Mutational analysis of a minibinder against gliding motility lipoprotein GldH

The target was gliding motility lipoprotein GldH from Bacteroidota.

Target sequence: MKQLGLLVFTALLVLGCDMNAGNAVYKEYTDIEDGKWYIKNAPTFTFTIEDASIPYNIYYNLRNSLSYGYYNLYLTRYLRDSSGKEIESRLDELLLMDPKTGKPNGDGLGDLFDHKFLMKRDYRFPKPGKYTIQLKQYMRQDPLLNIQSVGITVEKATPAN

Starting minibinder sequence: SKEEELKEAKEELKELKEEYKELQSEAYKYNMETGGKDKELVEEMKLLMRMFAAFVKEFQKSIKNGDANPLLAMLLKMLLEMMRKKLAEAQ

The predicted pose of the binder on its target:
């Protein structure tokens, strides 16, 4: 029984990695405690780029509650290399809901909405190694309420067609 | 036939989810436009939405097991009517 469980687990890991990680390099979320995102709380995501000769797509991941009070979310992002040197910082506006129609820009069947926003398309990292992306909310509310989690997805940019 | 019943159940679930998404949008927009003043409506909608999501999951399991449980479809429809009624009363 132990050996059968190990074999099944190993097979699922191999299949899952190939199927899930066709392009994916990194996908992580950080929960925002009680949905209260203080300005001083700057989640940091660390990932490794093994092949800097190919381009990558980088996304924000976000989960908000129905109770979130705004159409948008302003974020500042900081991209740093392994030495801590800032490569880029930028303020982005993410539209969580279409302001004309009221349609949420996210998915979800419950009272929580999951979003995936393009941050960088076809980005080429300067060299292999570890990188960090740090996120800070910039909504002028401290804390910002009803943001449940934030995250980063890094995928290999595969030629589509 | 049983295969046809499962196909009809899948189509019914798809339609129920589409209607639900419209009600989600209305609730979200209502909360934004009222500045969160109608806390009671928002909390009721959140509960109905959680229940809807849970019953969709159970209905999907039922369909996968080859047994499209008509009680679950009825409960989903009832939840949609409750959501629709609550939003209409708020407007």
């Amino acid at each position: 029984m132990k050996q059968l469980g190990l074999l099944v687990f190993t097979a699922l890991l191999v299949l899952g990695c190939d199927m899930n990680a066709g392009n994916a390099v990194y996908k992580e979320y950080t929960d925002i405690e009680d949905g209260k995102w203080y300005i001083k709380n700057a989640p940091t995501f660390t990932f490794t780029i093994e092949d800097a000769s190919i381009p990558y797509n980088i996304y924000y991941n976000l989960r908000n509650s129905l109770s979130y009070g705004y159409y948008n979310l302003y974020l500042t992002r900081y991209l740093r290399d392994s030495s801590g040197k800032e490569i880029e910082s930028r303020l982005d506006e993410l539209l969580l809901m279409d302001p004309k129609t009221g349609k949420p820009n996210g998915d979800g069947l419950g009272d929580l909405f999951d979003h995936k926003f393009l941050m960088k398309r076809d980005y080429r990292f300067p060299k292999p190694g570890k990188y960090t992306i740090q996120l800070k909310q910039y909504m002028r509310q401290d804390p910002l309420l009803n943001i449940q989690s934030v995250g980063i997805t890094v995928e290999k940019a595969t030629p589509a067609n | 036939s049983k295969e046809e019943e499962l196909k009809e159940a899948k189509e019914e679930l798809k339609e129920l989810k589409e209607e639900y998404k419209e009600l989600q949008s209305e609730a979200y927009k209502y909360n934004m436009e009222t500045g969160g003043k109608d806390k009671e409506l928002v909390e009721e909608m959140k509960l109905l939405m959680r229940m809807f999501a849970a019953f969709v999951k159970e209905f999907q399991k039922s369909i996968k097991n080859g047994d499209a449980n008509p009680l679950l479809a009825m409960l989903l429809k009832m939840l949609l009517e409750m959501m629709r009624k609550k939003l209409a009363e708020a407007q």

Nothing was measured in the laboratory; every structure and outcome was a computed prediction.

The first candidate was p.Lys21Arg + p.Lys46Gln. In the starting baseline, binder Lys21 on helix 1 grazed target Asp107, while Lys46 on helix 2 lay against target Leu66 and Asp111 and hydrogen-bonded to Ser67. With both mutations in place, predicted binding was looser. Gln46 kept those partners and added a hydrogen bond to Asp111, and Arg21 brushed target Gly108 and Leu109. These contacts did not explain the decline.

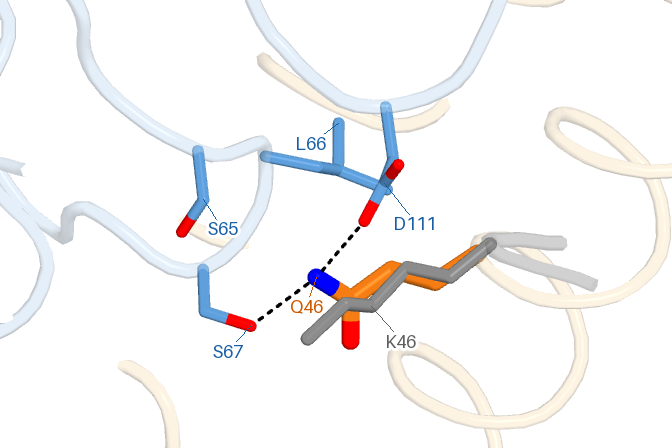
Binder p.Lys46Gln (old side chain gray, new orange) beside target Leu66, Ser67 and Asp111 (blue). These views use one predicted model apiece and draw its polar contacts as dashes; the text counts only contacts that most of the models share.

The mutation p.Gln24Lys replaced a helix 1 glutamine that touched target Phe113 and hydrogen-bonded to the backbone of Gly108 and Gly110. Predicted affinity was about level, and the baseline was retained. Lys24 preserved these contacts and also bonded to the backbone of target Leu112, without evident benefit.

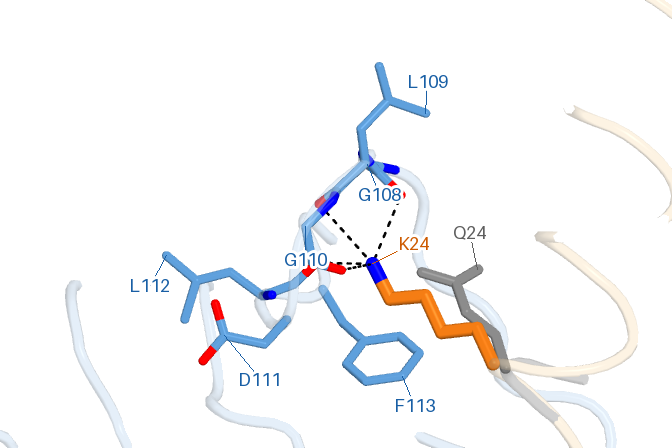
Binder p.Gln24Lys with target Gly108 through Phe113.

In p.Val42Met, the original helix 2 valine only just reached target Leu66 and Ser67. Compared with the baseline, modelled binding was better, and the mutation was carried forward. Met42 settled against Leu66, suggesting that the longer, flexible side chain covered a nonpolar surface that valine could not. Binder Tyr28 also exchanged a hydrogen bond to target Asn64 for one to the Tyr70 backbone.

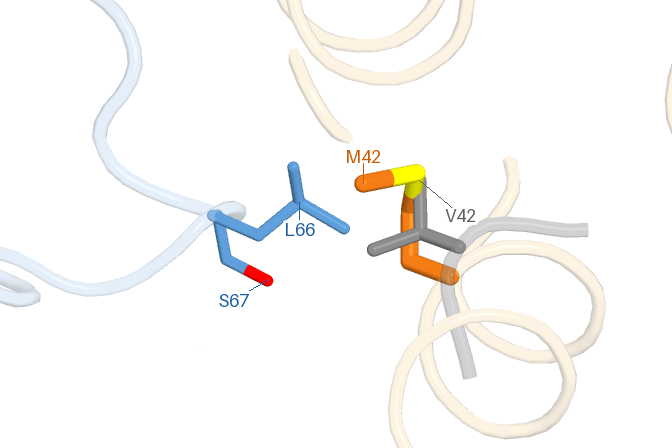
Binder p.Val42Met with target Leu66 and Ser67.

The candidate p.Gln24Lys + p.Ser25Ala altered the glutamine bonded to target Gly108 and Gly110, along with a neighbouring serine that bonded to the target Gly102 backbone and touched Lys103. Its predicted hold was firmer, and it became the baseline. Lys24 added the target Leu112 backbone and Asp111 to its partners, while Ala25 rested on target Pro104. Because Lys24 alone had been neutral on the earlier baseline, the gain may have come from the nonpolar fit of alanine against proline, or from the combination.

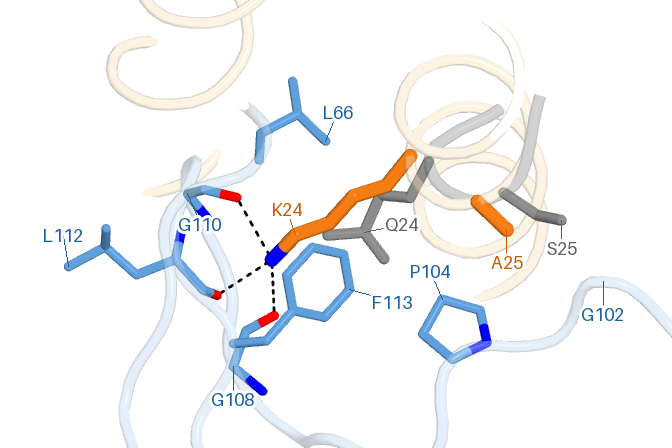
Binder p.Gln24Lys + p.Ser25Ala with target Pro104, Gly108, Gly110, Leu112 and Phe113.

Next, p.Lys24Arg exchanged the lysine bonded to the backbone of target Gly108, Gly110 and Leu112. Introducing it loosened predicted binding. Arg24 kept those bonds but no longer lay against target Asp111. Positive charge was apparently not sufficient, and the compact ammonium group of lysine may have fitted this loop better than a broad guanidinium group.

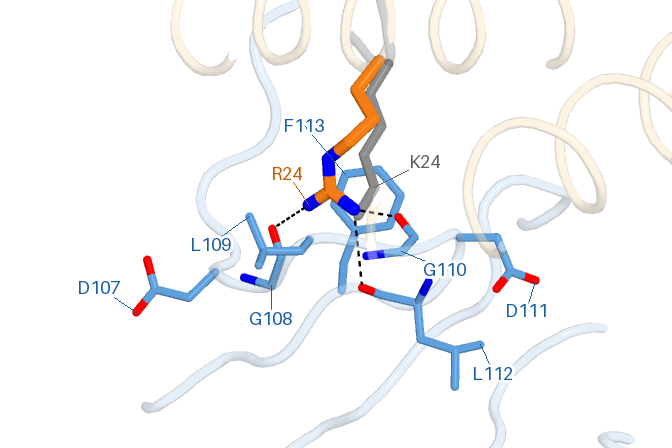
Binder p.Lys24Arg with target Asp107 through Phe113.

The pair p.Met42Trp + p.Met49Asn replaced two helix 2 methionines that touched target Leu66, with Met49 also covering target Gly110 and Asp111. Once both were changed, predicted binding was far looser. The model could not place this candidate reliably, so its contacts were unknown. Crowding by tryptophan and loss of nonpolar surface with asparagine were both plausible causes.

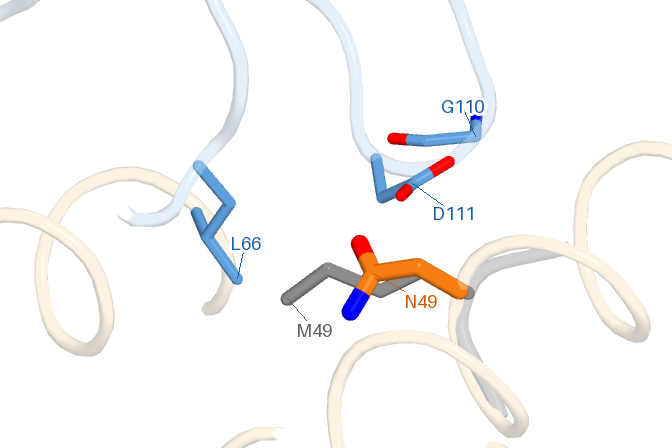
Binder p.Met49Asn, laid onto the baseline pose, with target Leu66, Gly110 and Asp111.

The mutation p.Tyr28Asn removed a helix 1 tyrosine that sat against target Met97, Pro104 and Phe113 and hydrogen-bonded to the Tyr70 backbone. Computed affinity fell sharply. Asn28 still touched Met97 and Phe113 but lost Pro104 and the hydrogen bond. A short amide probably could neither fill this largely nonpolar site nor reach across it.

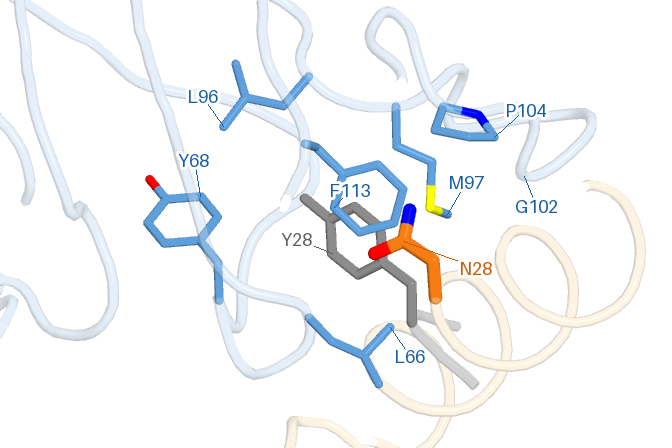
Binder p.Tyr28Asn with target Met97, Pro104 and Phe113.

The candidate p.Tyr28Phe + p.Met42Arg changed the same tyrosine, bonded to target Tyr70, and the methionine on target Leu66. Against the baseline, its modelled binding was much worse. Phe28, lacking the hydroxyl, lost the bond and lay against target Leu66, Tyr68, Leu96 and Phe113, while Arg42 met target Ser67 instead of Leu66. Either the missing bond or a charge beside the leucine could have been responsible.

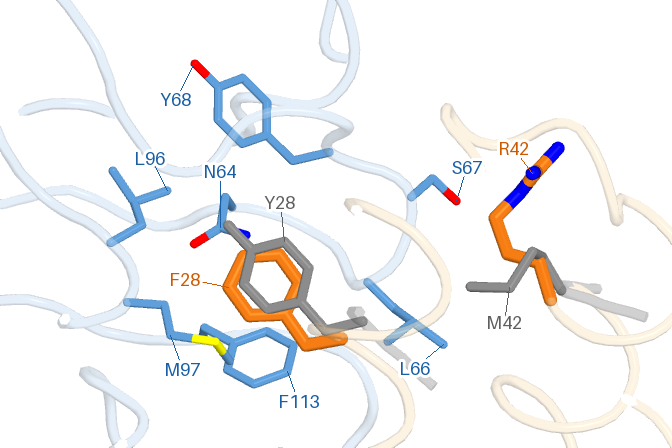
Binder p.Tyr28Phe + p.Met42Arg with target Leu66, Ser67, Tyr68, Leu96 and Phe113.

In p.Met42Ile + p.Arg50Lys, the methionine on target Leu66 was changed together with a helix 2 arginine that formed a salt bridge with target Asp111. The predicted hold was far looser than the baseline's. Ile42 still touched Leu66, and Lys50 touched Asp111 without the salt bridge. Lysine's shorter reach was a plausible cause, although a cost from the branched isoleucine could not be excluded.

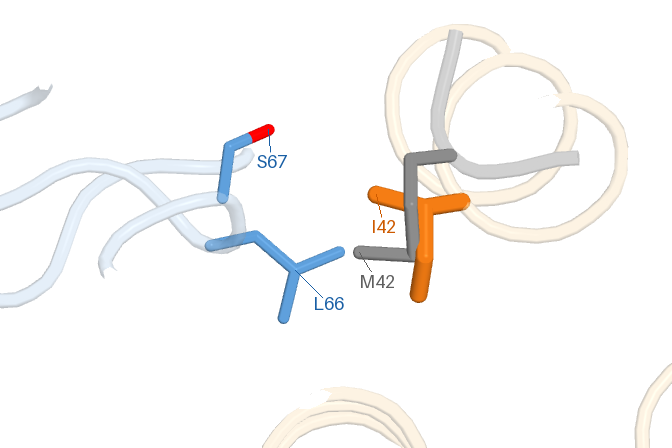
Binder p.Met42Ile with target Leu66 and Ser67.

The candidate p.Tyr20Ala + p.Met32Val altered two helix 1 residues. Tyr20 had touched target Leu109 and bonded to the Gly110 backbone, and Met32 had covered target Gly69, Tyr70, Tyr71 and Met97. Introducing the pair tightened predicted binding, and both were carried forward. Ala20 made no lasting contact, but binder Lys17 and Lys21 now lay against Leu109, and Val32 kept Gly69 through Tyr71. Smaller side chains may have let the helix seat better, though neither mutation was tested alone.

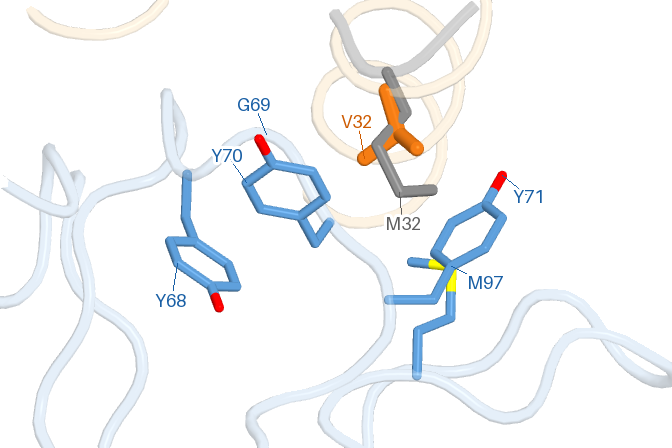
Binder p.Met32Val with target Gly69, Tyr70, Tyr71 and Met97.

The pair p.Ala25Lys + p.Tyr28Lys replaced the alanine on target Pro104 and the tyrosine engaging target Tyr70, Met97 and Phe113. With both lysines in place, the binder was predicted to bind far more loosely. No dependable arrangement of the complex emerged. Placing charged groups against this mostly nonpolar patch was probably unfavorable.

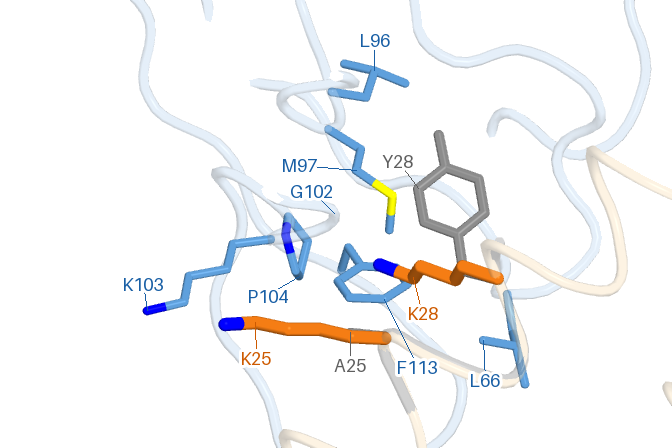
Binder p.Ala25Lys + p.Tyr28Lys, laid onto the baseline pose, with target Met97, Pro104 and Phe113.

The mutation p.Lys24His changed the lysine that touched target Phe113 and bonded to the Gly108, Gly110 and Leu112 backbone. Predicted affinity went down. His24 bonded to the backbone of target Leu109 and Gly110, giving up Gly108 and Leu112. The shorter, mostly uncharged ring presumably could not engage the loop as the lysine tip had.

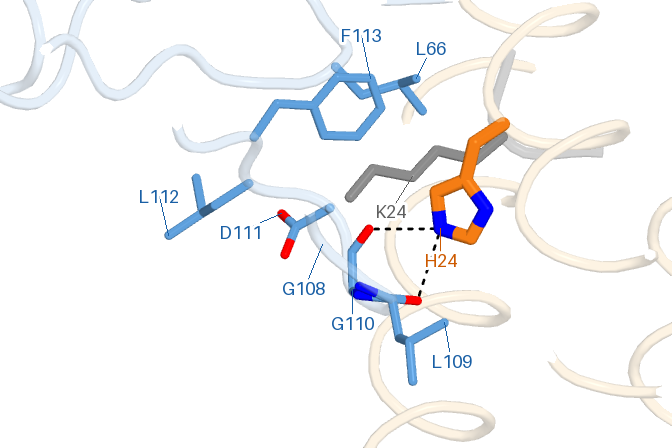
Binder p.Lys24His with target Gly108 through Phe113.

In p.Ala25Thr + p.Asn31Ile, the original alanine rested on target Pro104, and the helix 1 asparagine hydrogen-bonded to the backbone of target Ser67 and Tyr68. Modelled binding was judged much worse than the baseline's. Thr25 kept Pro104, whereas Ile31 lost the bonds and lay on target Leu66, which binder Met42 left. Losing an amide suited to exposed backbone was the likelier cause, but its effect was not isolated.

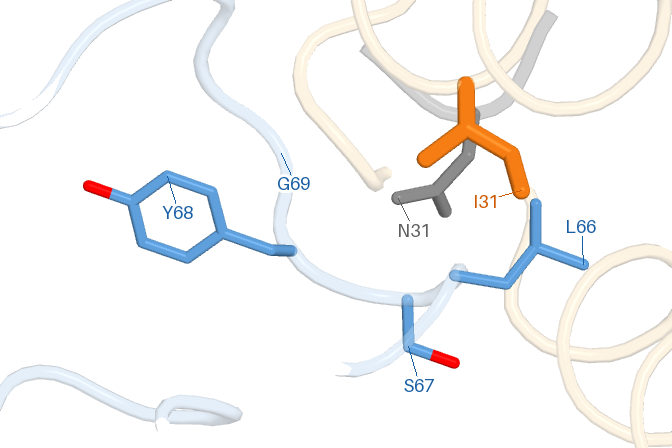
Binder p.Asn31Ile with target Leu66 through Gly69.

The candidate p.Val32Lys + p.Met42Val replaced the valine on target Gly69 through Tyr71 and the methionine on target Leu66. Its computed hold was much looser. Lys32 traded Tyr71 for target Met97, Val42 only skimmed Leu66 and Ser67, and binder Asn31 lost its bond to target Tyr68. This agreed with the earlier advantage of methionine over valine at position 42, although the lysine may also have contributed.

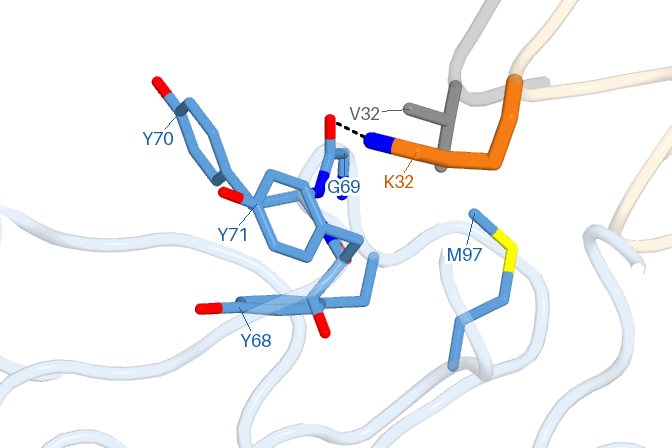
Binder p.Val32Lys with target Gly69, Tyr70, Tyr71 and Met97.

The mutation p.Tyr28Met replaced the tyrosine that touched target Met97 and Phe113 and bonded to Tyr70. Introducing it gave looser predicted binding. Met28 retained only Phe113, and binder Val32 lost target Tyr71. Nonpolar character alone apparently could not substitute for a rigid ring with a hydroxyl at its tip.

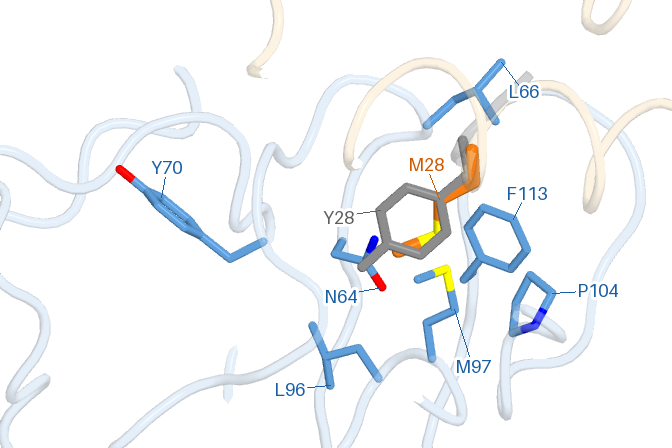
Binder p.Tyr28Met with target Tyr70, Met97 and Phe113.

The pair p.Lys17Glu + p.Tyr28Asn changed the lysine on target Leu109 and the tyrosine engaging target Tyr70, Met97 and Phe113. Once both were in place, binding was predicted to be looser. Glu17 still touched Leu109, while Asn28 lacked the Tyr70 bond and binder Ala25 lost target Pro104. Removing the tyrosine probably accounted for the decline, since p.Tyr28Asn alone had been unfavorable on an earlier baseline.

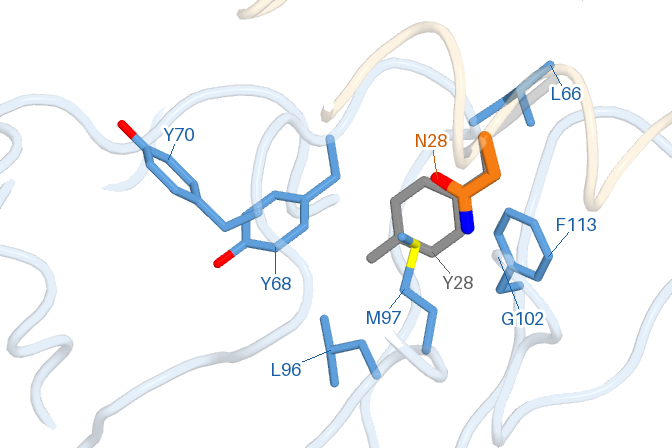
Binder p.Tyr28Asn with target Tyr70, Met97 and Phe113.

The best design overall was p.Tyr20Ala + p.Gln24Lys + p.Ser25Ala + p.Met32Val + p.Val42Met. Its predicted binding was far better than that of the starting design, and its interface was modelled with confidence.

Final sequence: SKEEELKEAKEELKELKEEAKELKAEAYKYNVETGGKDKELMEEMKLLMRMFAAFVKEFQKSIKNGDANPLLAMLLKMLLEMMRKKLAEAQ

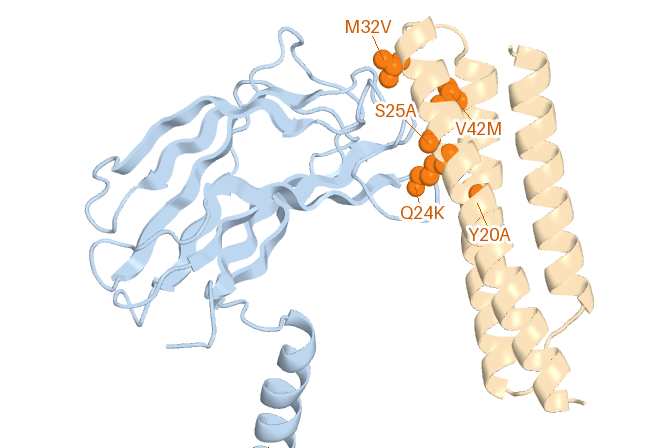
The final complex, with the target pale blue, the binder pale orange and the mutated side chains as orange spheres.

The predictions favored a binder whose helix 1 hydrogen-bonded to the target backbone while covering the nonpolar side chains nearby. The best-supported choices were Tyr28, which lay on target Met97 and Phe113 and bonded to Tyr70, and Lys24, which engaged target Gly108, Gly110 and Leu112. Paired mutations also pointed to the amide of Asn31 at target Ser67 and Tyr68, and to small nonpolar residues at binder positions 20, 25 and 32. On helix 2, the predictions favored a long, flexible, nonpolar Met42 on target Leu66 and, less certainly, Met49 over target Gly110 and Asp111 and an Arg50 salt bridge to Asp111. Binder Lys17, Lys21, Ala53 and Val56 completed the interface around target Leu109.

The predictions argued against replacing binder Tyr28, putting arginine or histidine at position 24, or shortening position 42 to valine. Combinations that placed lysine at 25 or 32, or removed Asn31, Met49 or Arg50, were also strongly disfavored, although the share of each mutation remained unresolved.